# Designing a minibinder for a sigma factor 70 region 4 domain

A surface that mixes oily and charged side chains poses a chemical problem: a binder must cover the former without stranding the latter away from water. This site, on an RNA polymerase sigma factor 70 region 4 type 2 domain-containing protein from Betaproteobacteria, set phenylalanines, leucines and tryptophans beside glutamates and arginines.

Target sequence: MHQKQFLAALEACLAALPANTARAFLLREHLGMETGEICKDLGITPTHCWVLLYRARMALRLCLETNWFRK

Starting binder, 94 residues: SLKDIKELRKLVKKLRAIKGKNWLKEIQKTAKKIIKVAKKIKKAGVSKAQERVIKFILKRLEILKTQKLTYEEAKNLAEQIYYAVMIYFPLPGS

The starting binder met the target mainly through helices 3 and 4. Each trial mutated the best design so far, called the reference, and mutations always refer to the binder. All structures and outcomes here are a model's predictions, unverified by measurement.

## Trial 1: R52H/F56Y

On binder helix 3, R52 formed a salt bridge with target E65 and touched target F69, while F56 nestled among target F6, W68 and F69. Summary for R52H/F56Y: a large predicted setback. The complex could not be modelled reliably, leaving no contacts to explain why.

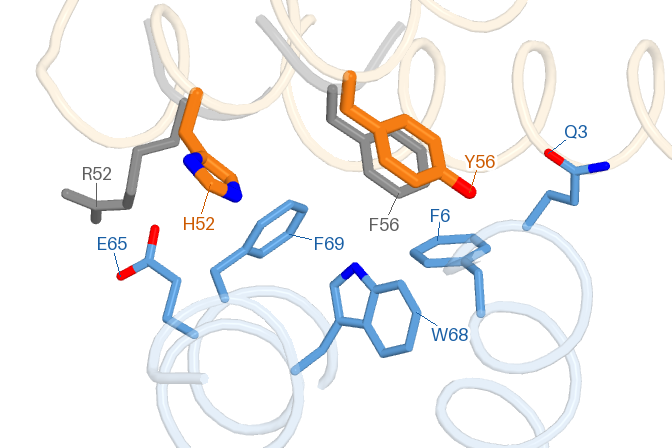
R52H/F56Y with target F6, E65, W68 and F69, showing old side chains in gray, new ones in orange and target residues in blue. The close-ups each come from a single predicted structure, whose polar contacts are dashed; the discussion ignores those that don't recur across predictions.

## Trial 2: R60Q/T70S

Binder R60, on helix 3, grazed target W68, and loop residue T70 had no lasting target contact. I'd call R60Q/T70S a predicted winner for binding, and it became the reference. Neither new residue held the target, so contacts did not explain the gain.

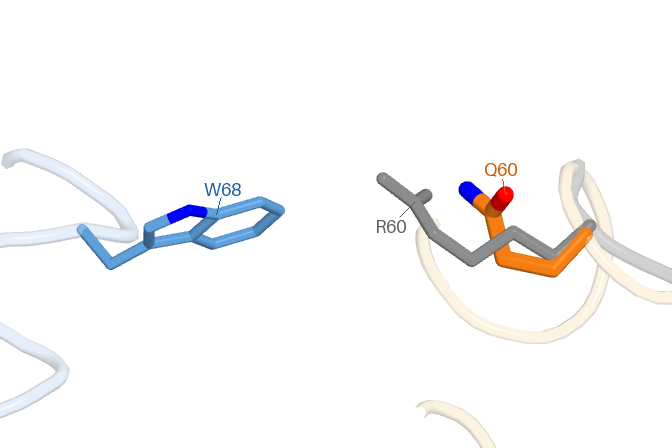
R60Q with target W68.

## Trial 3: R52H/F56Y/Q80E

The first pair returned with a mutation of helix 4's Q80, which rested against target F6 and L7. Binder R52 still bridged to target E65, but also lay near the like-charged target K71. Applied to the reference, R52H/F56Y/Q80E strongly disfavored predicted binding.

H52 touched target W68 and F69 without a salt bridge, Y56 lost target F69, and E80 lost target F6. Binder Y88 also shed its hydrogen bond to the backbone of target R61. These scattered losses suggested a poorer overall fit.

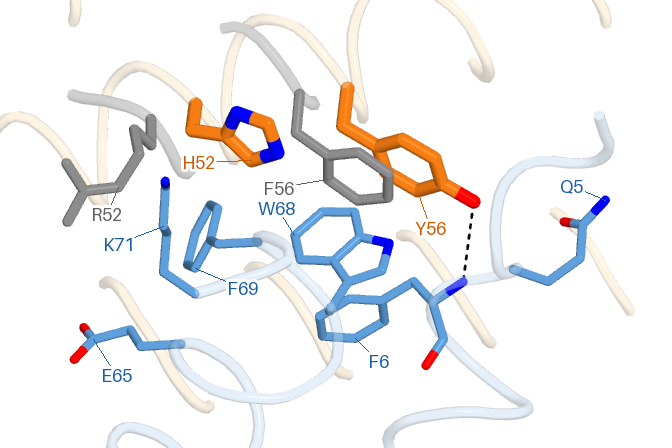
R52H/F56Y with target F6, E65, W68, F69 and K71.

## Trial 4: F56Y/Q80E/A84L

Here F56Y and Q80E, at positions bordering target F6, joined a mutation of helix 4's small A84, which touched the same ring. Summary for F56Y/Q80E/A84L: a predicted improvement, and the new reference.

L84 spanned target F6 and F69, Y56 hydrogen-bonded to target H2 and W68, and E80 stayed against target F6. Binder Y83 gained target L7, although binder R16 lost its hydrogen bond to the backbone of target E29. Leucine plausibly filled space that alanine left empty, but no mutation could be credited alone.

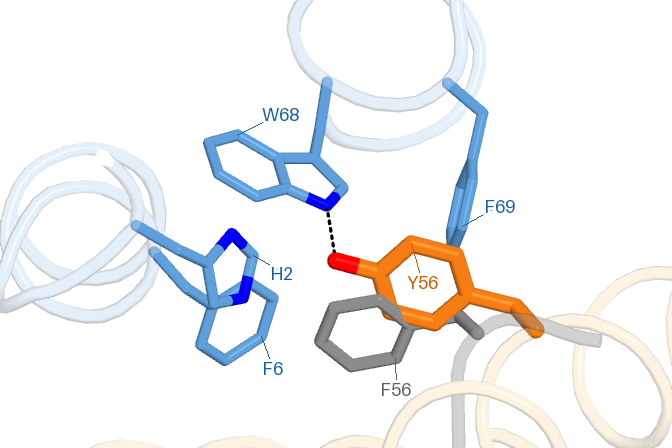
F56Y with target H2, F6, W68 and F69.

## Trial 5: E80Q/Y83L

Binder E80 touched target F6. Nearby on helix 4, Y83 contacted target F6, L7, L10, F25 and E29 and hydrogen-bonded to target H30. I'd call E80Q/Y83L a heavy loser for predicted binding.

Q80 kept its contact, but L83 reached only target F6 and L10, and binder Y56 lost its bond to target W68. Leucine lacks tyrosine's reach and hydroxyl, a likely cost, though E80Q may have contributed.

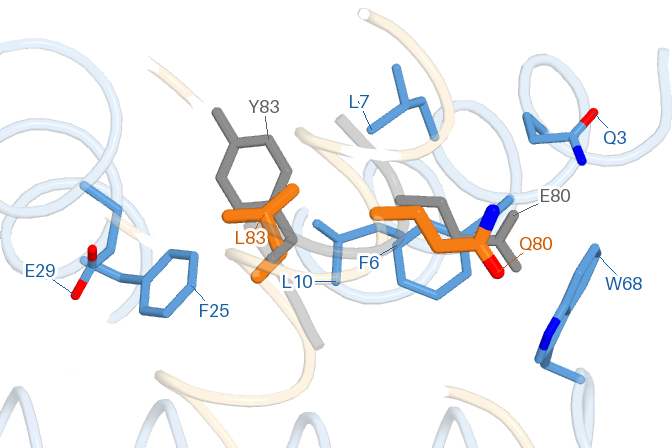
E80Q/Y83L with target F6, L7, L10, F25 and E29.

## Trial 6: R9Y/E72D/E73H

Binder R9 on helix 1 and E72 on helix 4 had no persistent target contacts, and E73 only brushed target Q3. Applied to the reference, R9Y/E72D/E73H sharply disfavored modelled binding.

None of the replacements engaged the target, and binder Y82 lost its hydrogen bond to the backbone of target E29. Such small changes hardly explained so large a drop.

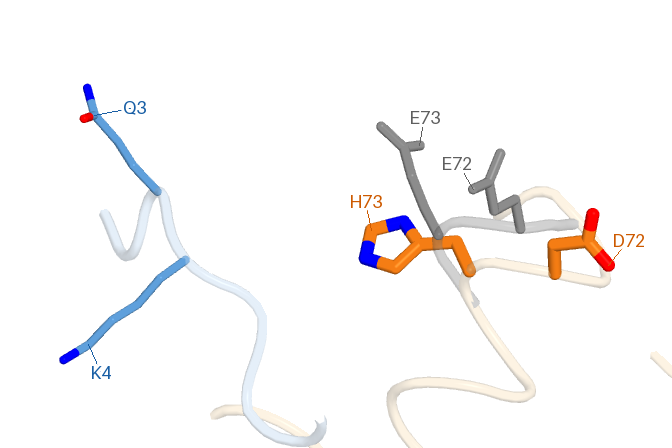
E72D/E73H with target Q3 and K4.

## Trial 7: R52H

Binder R52, still paired with target E65 and touching target F69, was now mutated alone. Summary for R52H: a predicted improvement, carried forward into the reference.

H52 kept only the contact with target F69, so the salt bridge appeared dispensable here, though the gain itself was unexplained. This mutation had appeared in two large setbacks, so its effect may have depended on its neighbors. Both earlier designs lacked L84.

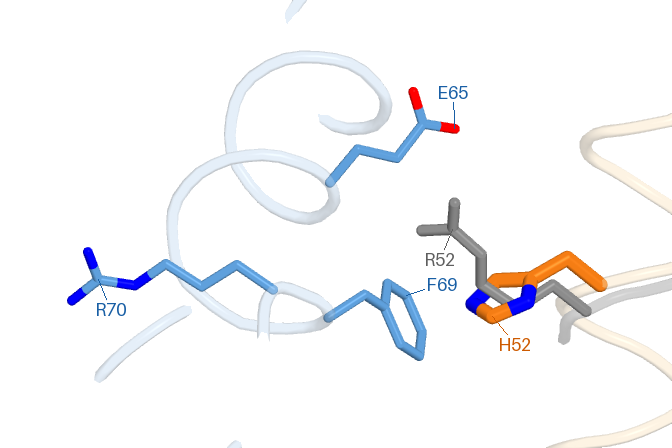
R52H with target E65, F69 and R70.

## Trial 8: E80I/P90E

Binder E80 leaned on target F6, and P90, in the loop after helix 4, lay against target R57. I'd call E80I/P90E a loser for predicted binding, by a wide margin.

E90 formed salt bridges with target R57 and R61, and I80 still touched target F6. However, binder Y56 lost its bond to target W68, binder E79 left target L7, and binder R9 approached the like-charged target R57. Exposed salt bridges often yield little because water competes for the charges, and these apparently could not offset the disruption.

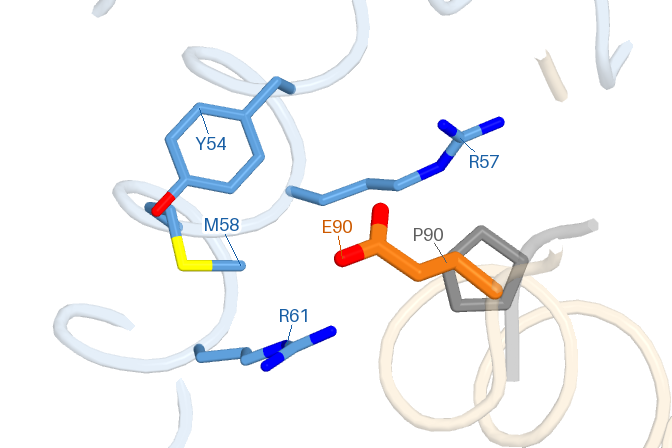
P90E with target R57 and R61.

## Trial 9: N76Q/E79I

On binder helix 4, N76 had no regular target partner and E79 rested against target L7. Applied to the reference, N76Q/E79I strongly disfavored computed binding.

Q76 gained a hydrogen bond to target Q5 and I79 stayed beside target L7, but binder Y83 lost that leucine. The pair may have disturbed the fit around Y83.

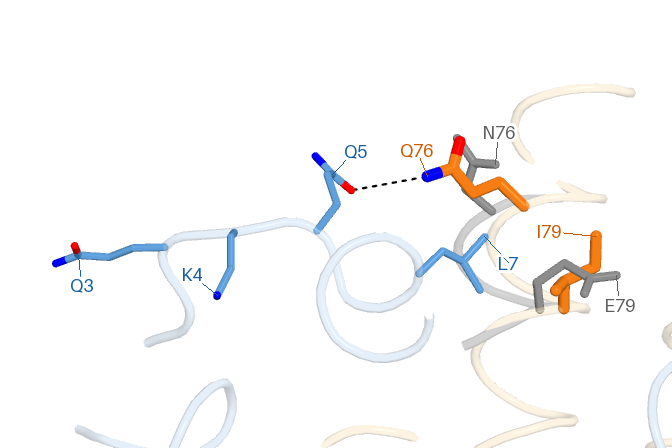
N76Q/E79I with target Q5 and L7.

## Trial 10: A49R/G93E

Binder A49, on helix 3, skimmed target E65, and the backbone of tail residue G93 hydrogen-bonded to target W50. Summary for A49R/G93E: a predicted setback.

R49 formed no salt bridge, and E93 traded the hydrogen bond for contact with target W50. A carboxylate may have suited that aromatic surface poorly, but its effect was not isolated.

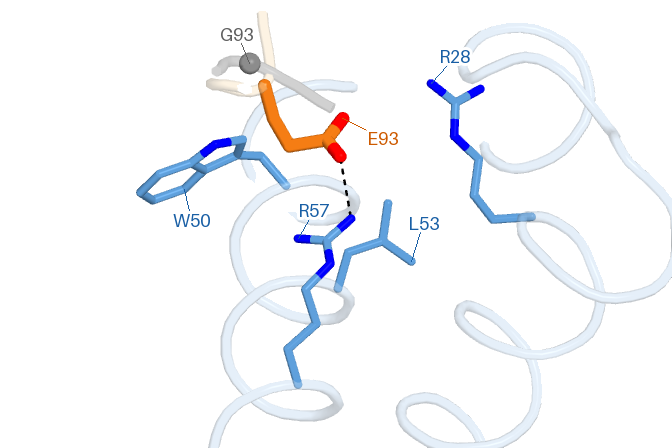
G93E with target R28, W50, L53 and R57.

## Trial 11: E80R

This mutation reversed the charge of binder E80, beside target F6. I'd call E80R a major loser for predicted binding.

R80 reached both target F6 and W68, while binder Y56 lost its bond to target W68 and binder E79 lost target L7. The longer, positive side chain may have unsettled its neighbors.

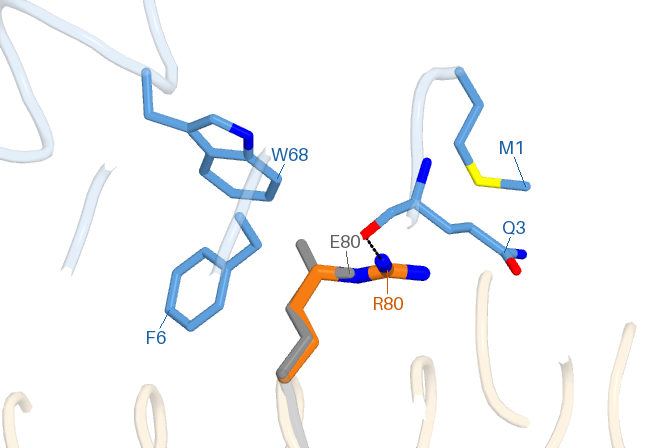
E80R with target F6 and W68.

## Trial 12: E79R/L84K

Binder E79 touched target L7, and L84 lay against target F6 and F69. Applied to the reference, E79R/L84K severely disfavored predicted binding.

No dependable binding arrangement emerged. Burying lysine's charge between two phenylalanines would be costly, although E79R could also have been responsible.

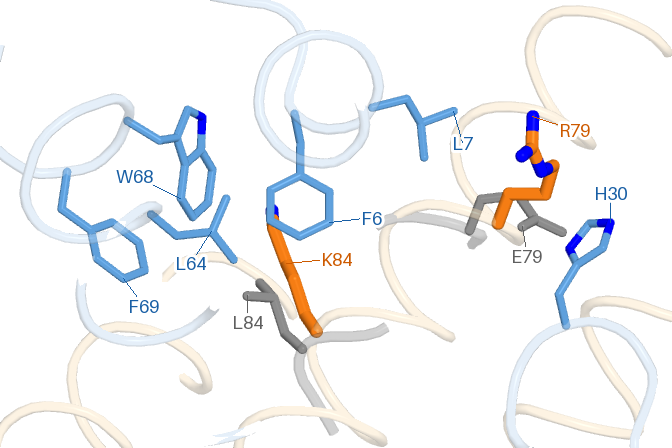
E79R/L84K with target F6, L7, W68 and F69.

## Trial 13: K25D

Binder K25 sat on helix 2, away from the target. Summary for K25D: a neutral change in predicted binding, and it was not kept. D25 also stayed clear of the target, probably explaining why the charge reversal mattered little.

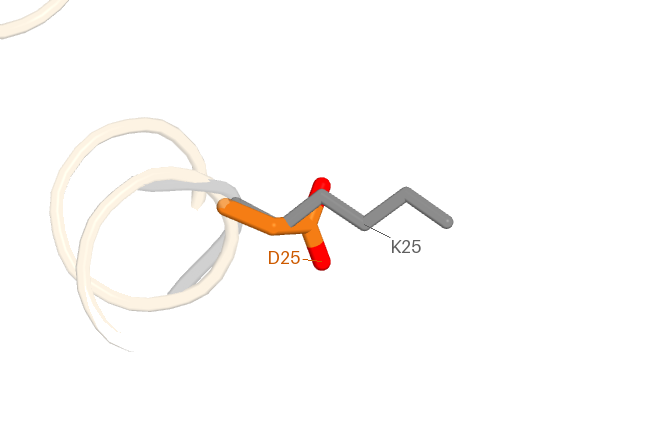
K25D, with no target residue close enough to draw.

## Trial 14: K42L/G93L

Binder K42, on helix 2, made no sustained target contact, while G93 still bonded through its backbone to target W50. I'd call K42L/G93L a predicted winner for binding, and it became the reference.

L42 remained off the interface, and L93 settled against target W50 in place of the hydrogen bond. Glutamate had touched that ring too, but nonpolar leucine plausibly covered it at a lower cost in lost hydration. A contribution from K42L remained possible.

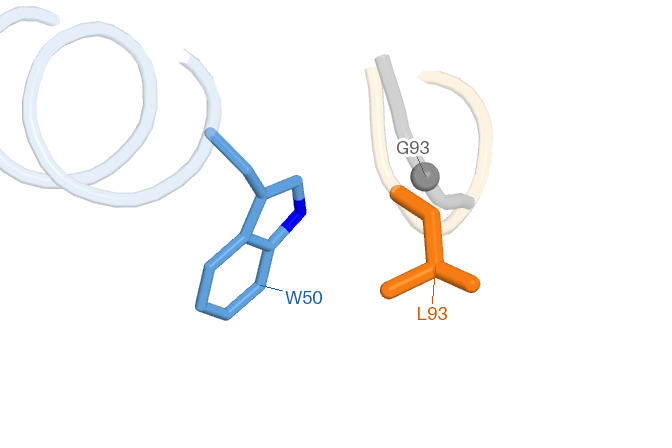
G93L with target W50.

## Trial 15: Y56W/E80Q/L93I

Binder Y56 hydrogen-bonded to target W68 and touched target F69, E80 met target F6, and L93 covered target W50. Applied to the reference, Y56W/E80Q/L93I greatly disfavored modelled binding.

The model found no trustworthy placement. Tryptophan's bulk and missing hydroxyl were possible causes, but E80Q had also featured in an earlier setback.

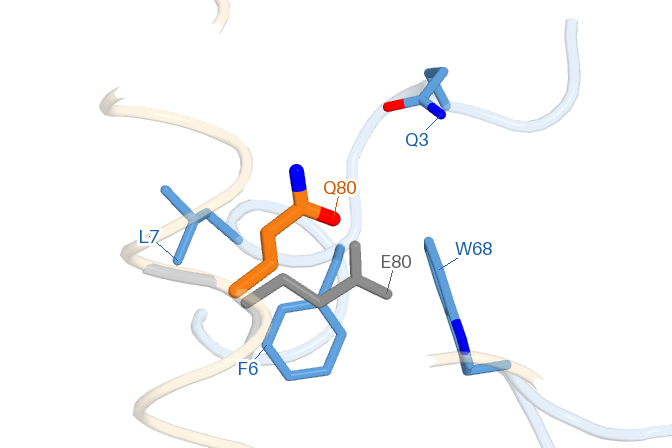
E80Q with target F6, L7 and W68.

## Trial 16: Y82N/L84I

On binder helix 4, Y82 lay against target E29 and hydrogen-bonded to both its side chain and backbone. L84 touched target F6 and F69. Summary for Y82N/L84I: a predicted setback.

I84 retained both partners, whereas N82 lost hold of the target. Asparagine was probably too short, though isoleucine's branching may also have mattered.

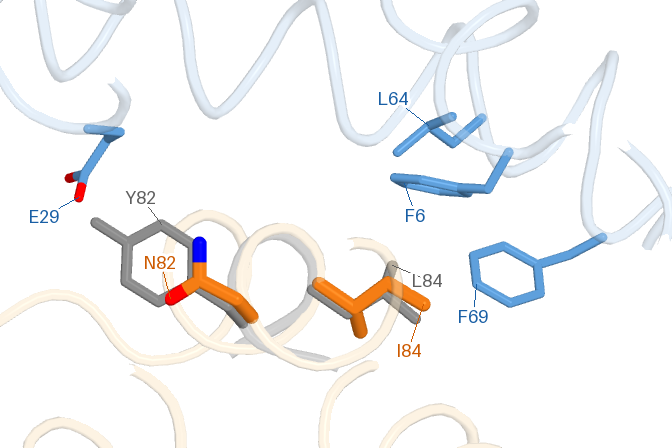
Y82N/L84I with target F6, E29 and F69.

## Trial 17: E80H

Binder E80, still against target F6, was again mutated alone. I'd call E80H a predicted loser for binding.

Like arginine, H80 touched both target F6 and W68, though its penalty was smaller. Both removed a negative charge and added bulk, and either change could have outweighed the extra contact.

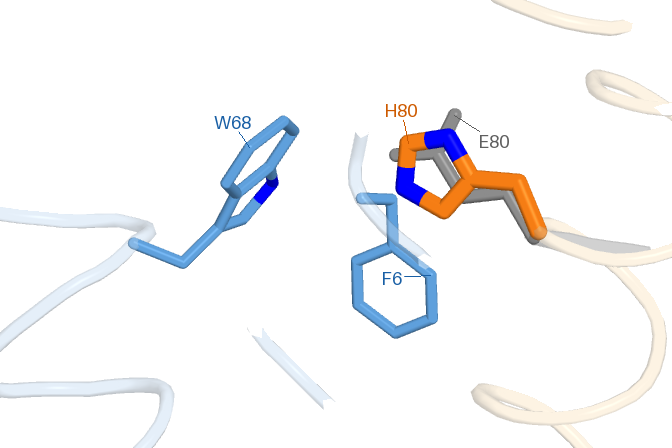
E80H with target F6 and W68.

## Trial 18: S94N

The binder's last residue, S94, hydrogen-bonded through its backbone to target R57. Applied to the reference, S94N was predicted to be binding-neutral and was not retained.

N94 preserved that bond and added one to target R28, which perhaps brought little at a flexible, exposed chain end.

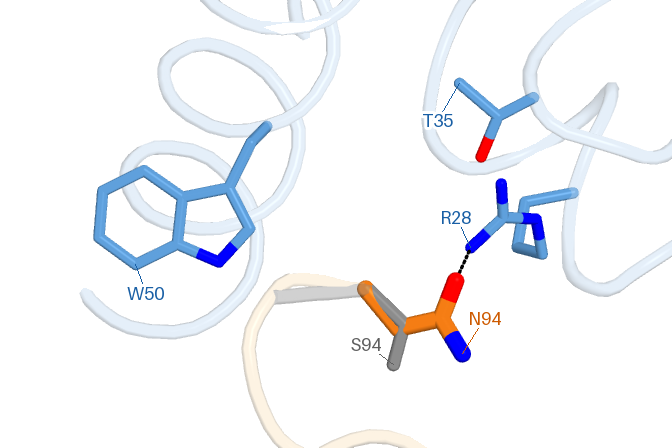
S94N with target R28, T35 and W50.

## What this target wants from a binder

The best design came from trial 14 and carried K42L/R52H/F56Y/R60Q/T70S/Q80E/A84L/G93L. It was predicted to bind far better than the start, with a confidently modelled interface.

Final binder: SLKDIKELRKLVKKLRAIKGKNWLKEIQKTAKKIIKVAKKILKAGVSKAQEHVIKYILKQLEILKTQKLSYEEAKNLAEEIYYLVMIYFPLPLS

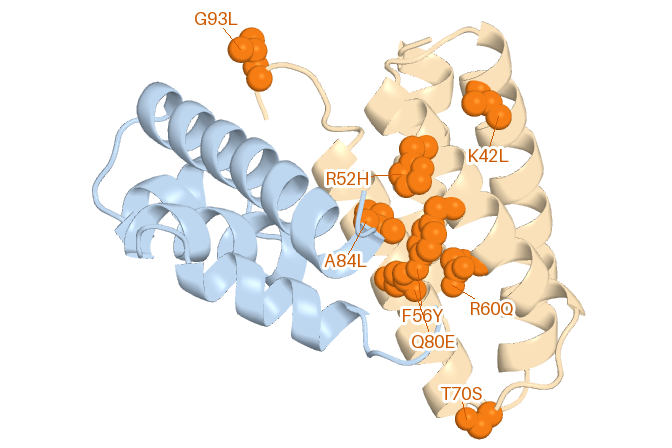
The final complex, with the target pale blue, the binder pale orange and side chains that differ from the start as orange spheres.

The predictions favored an interface carried by binder helix 4. Tyrosines at 82 and 83 combined broad contact with hydrogen bonds to target E29 and H30, respectively. Binder position 84 suited a nonpolar side chain, preferably leucine, against target F6 and F69. Binder M86, I87 and Y88 extended the surface across target E29, F25, L60, R61 and E65, but were never varied.

Around this core, the predictions favored binder H52 and Y56 near target F69 and W68, glutamates at binder 79 and 80 beside target L7 and F6, and binder L93 over target W50. Only the preferences at 52 and 80 were supported by single mutations.

They disfavored arginine or histidine at binder 80, and combinations that shortened the helix 4 tyrosines or placed charge at 84. Extra peripheral salt bridges and hydrogen bonds brought no evident predicted benefit, so preserving the fit around the target's aromatic rings appeared the better priority.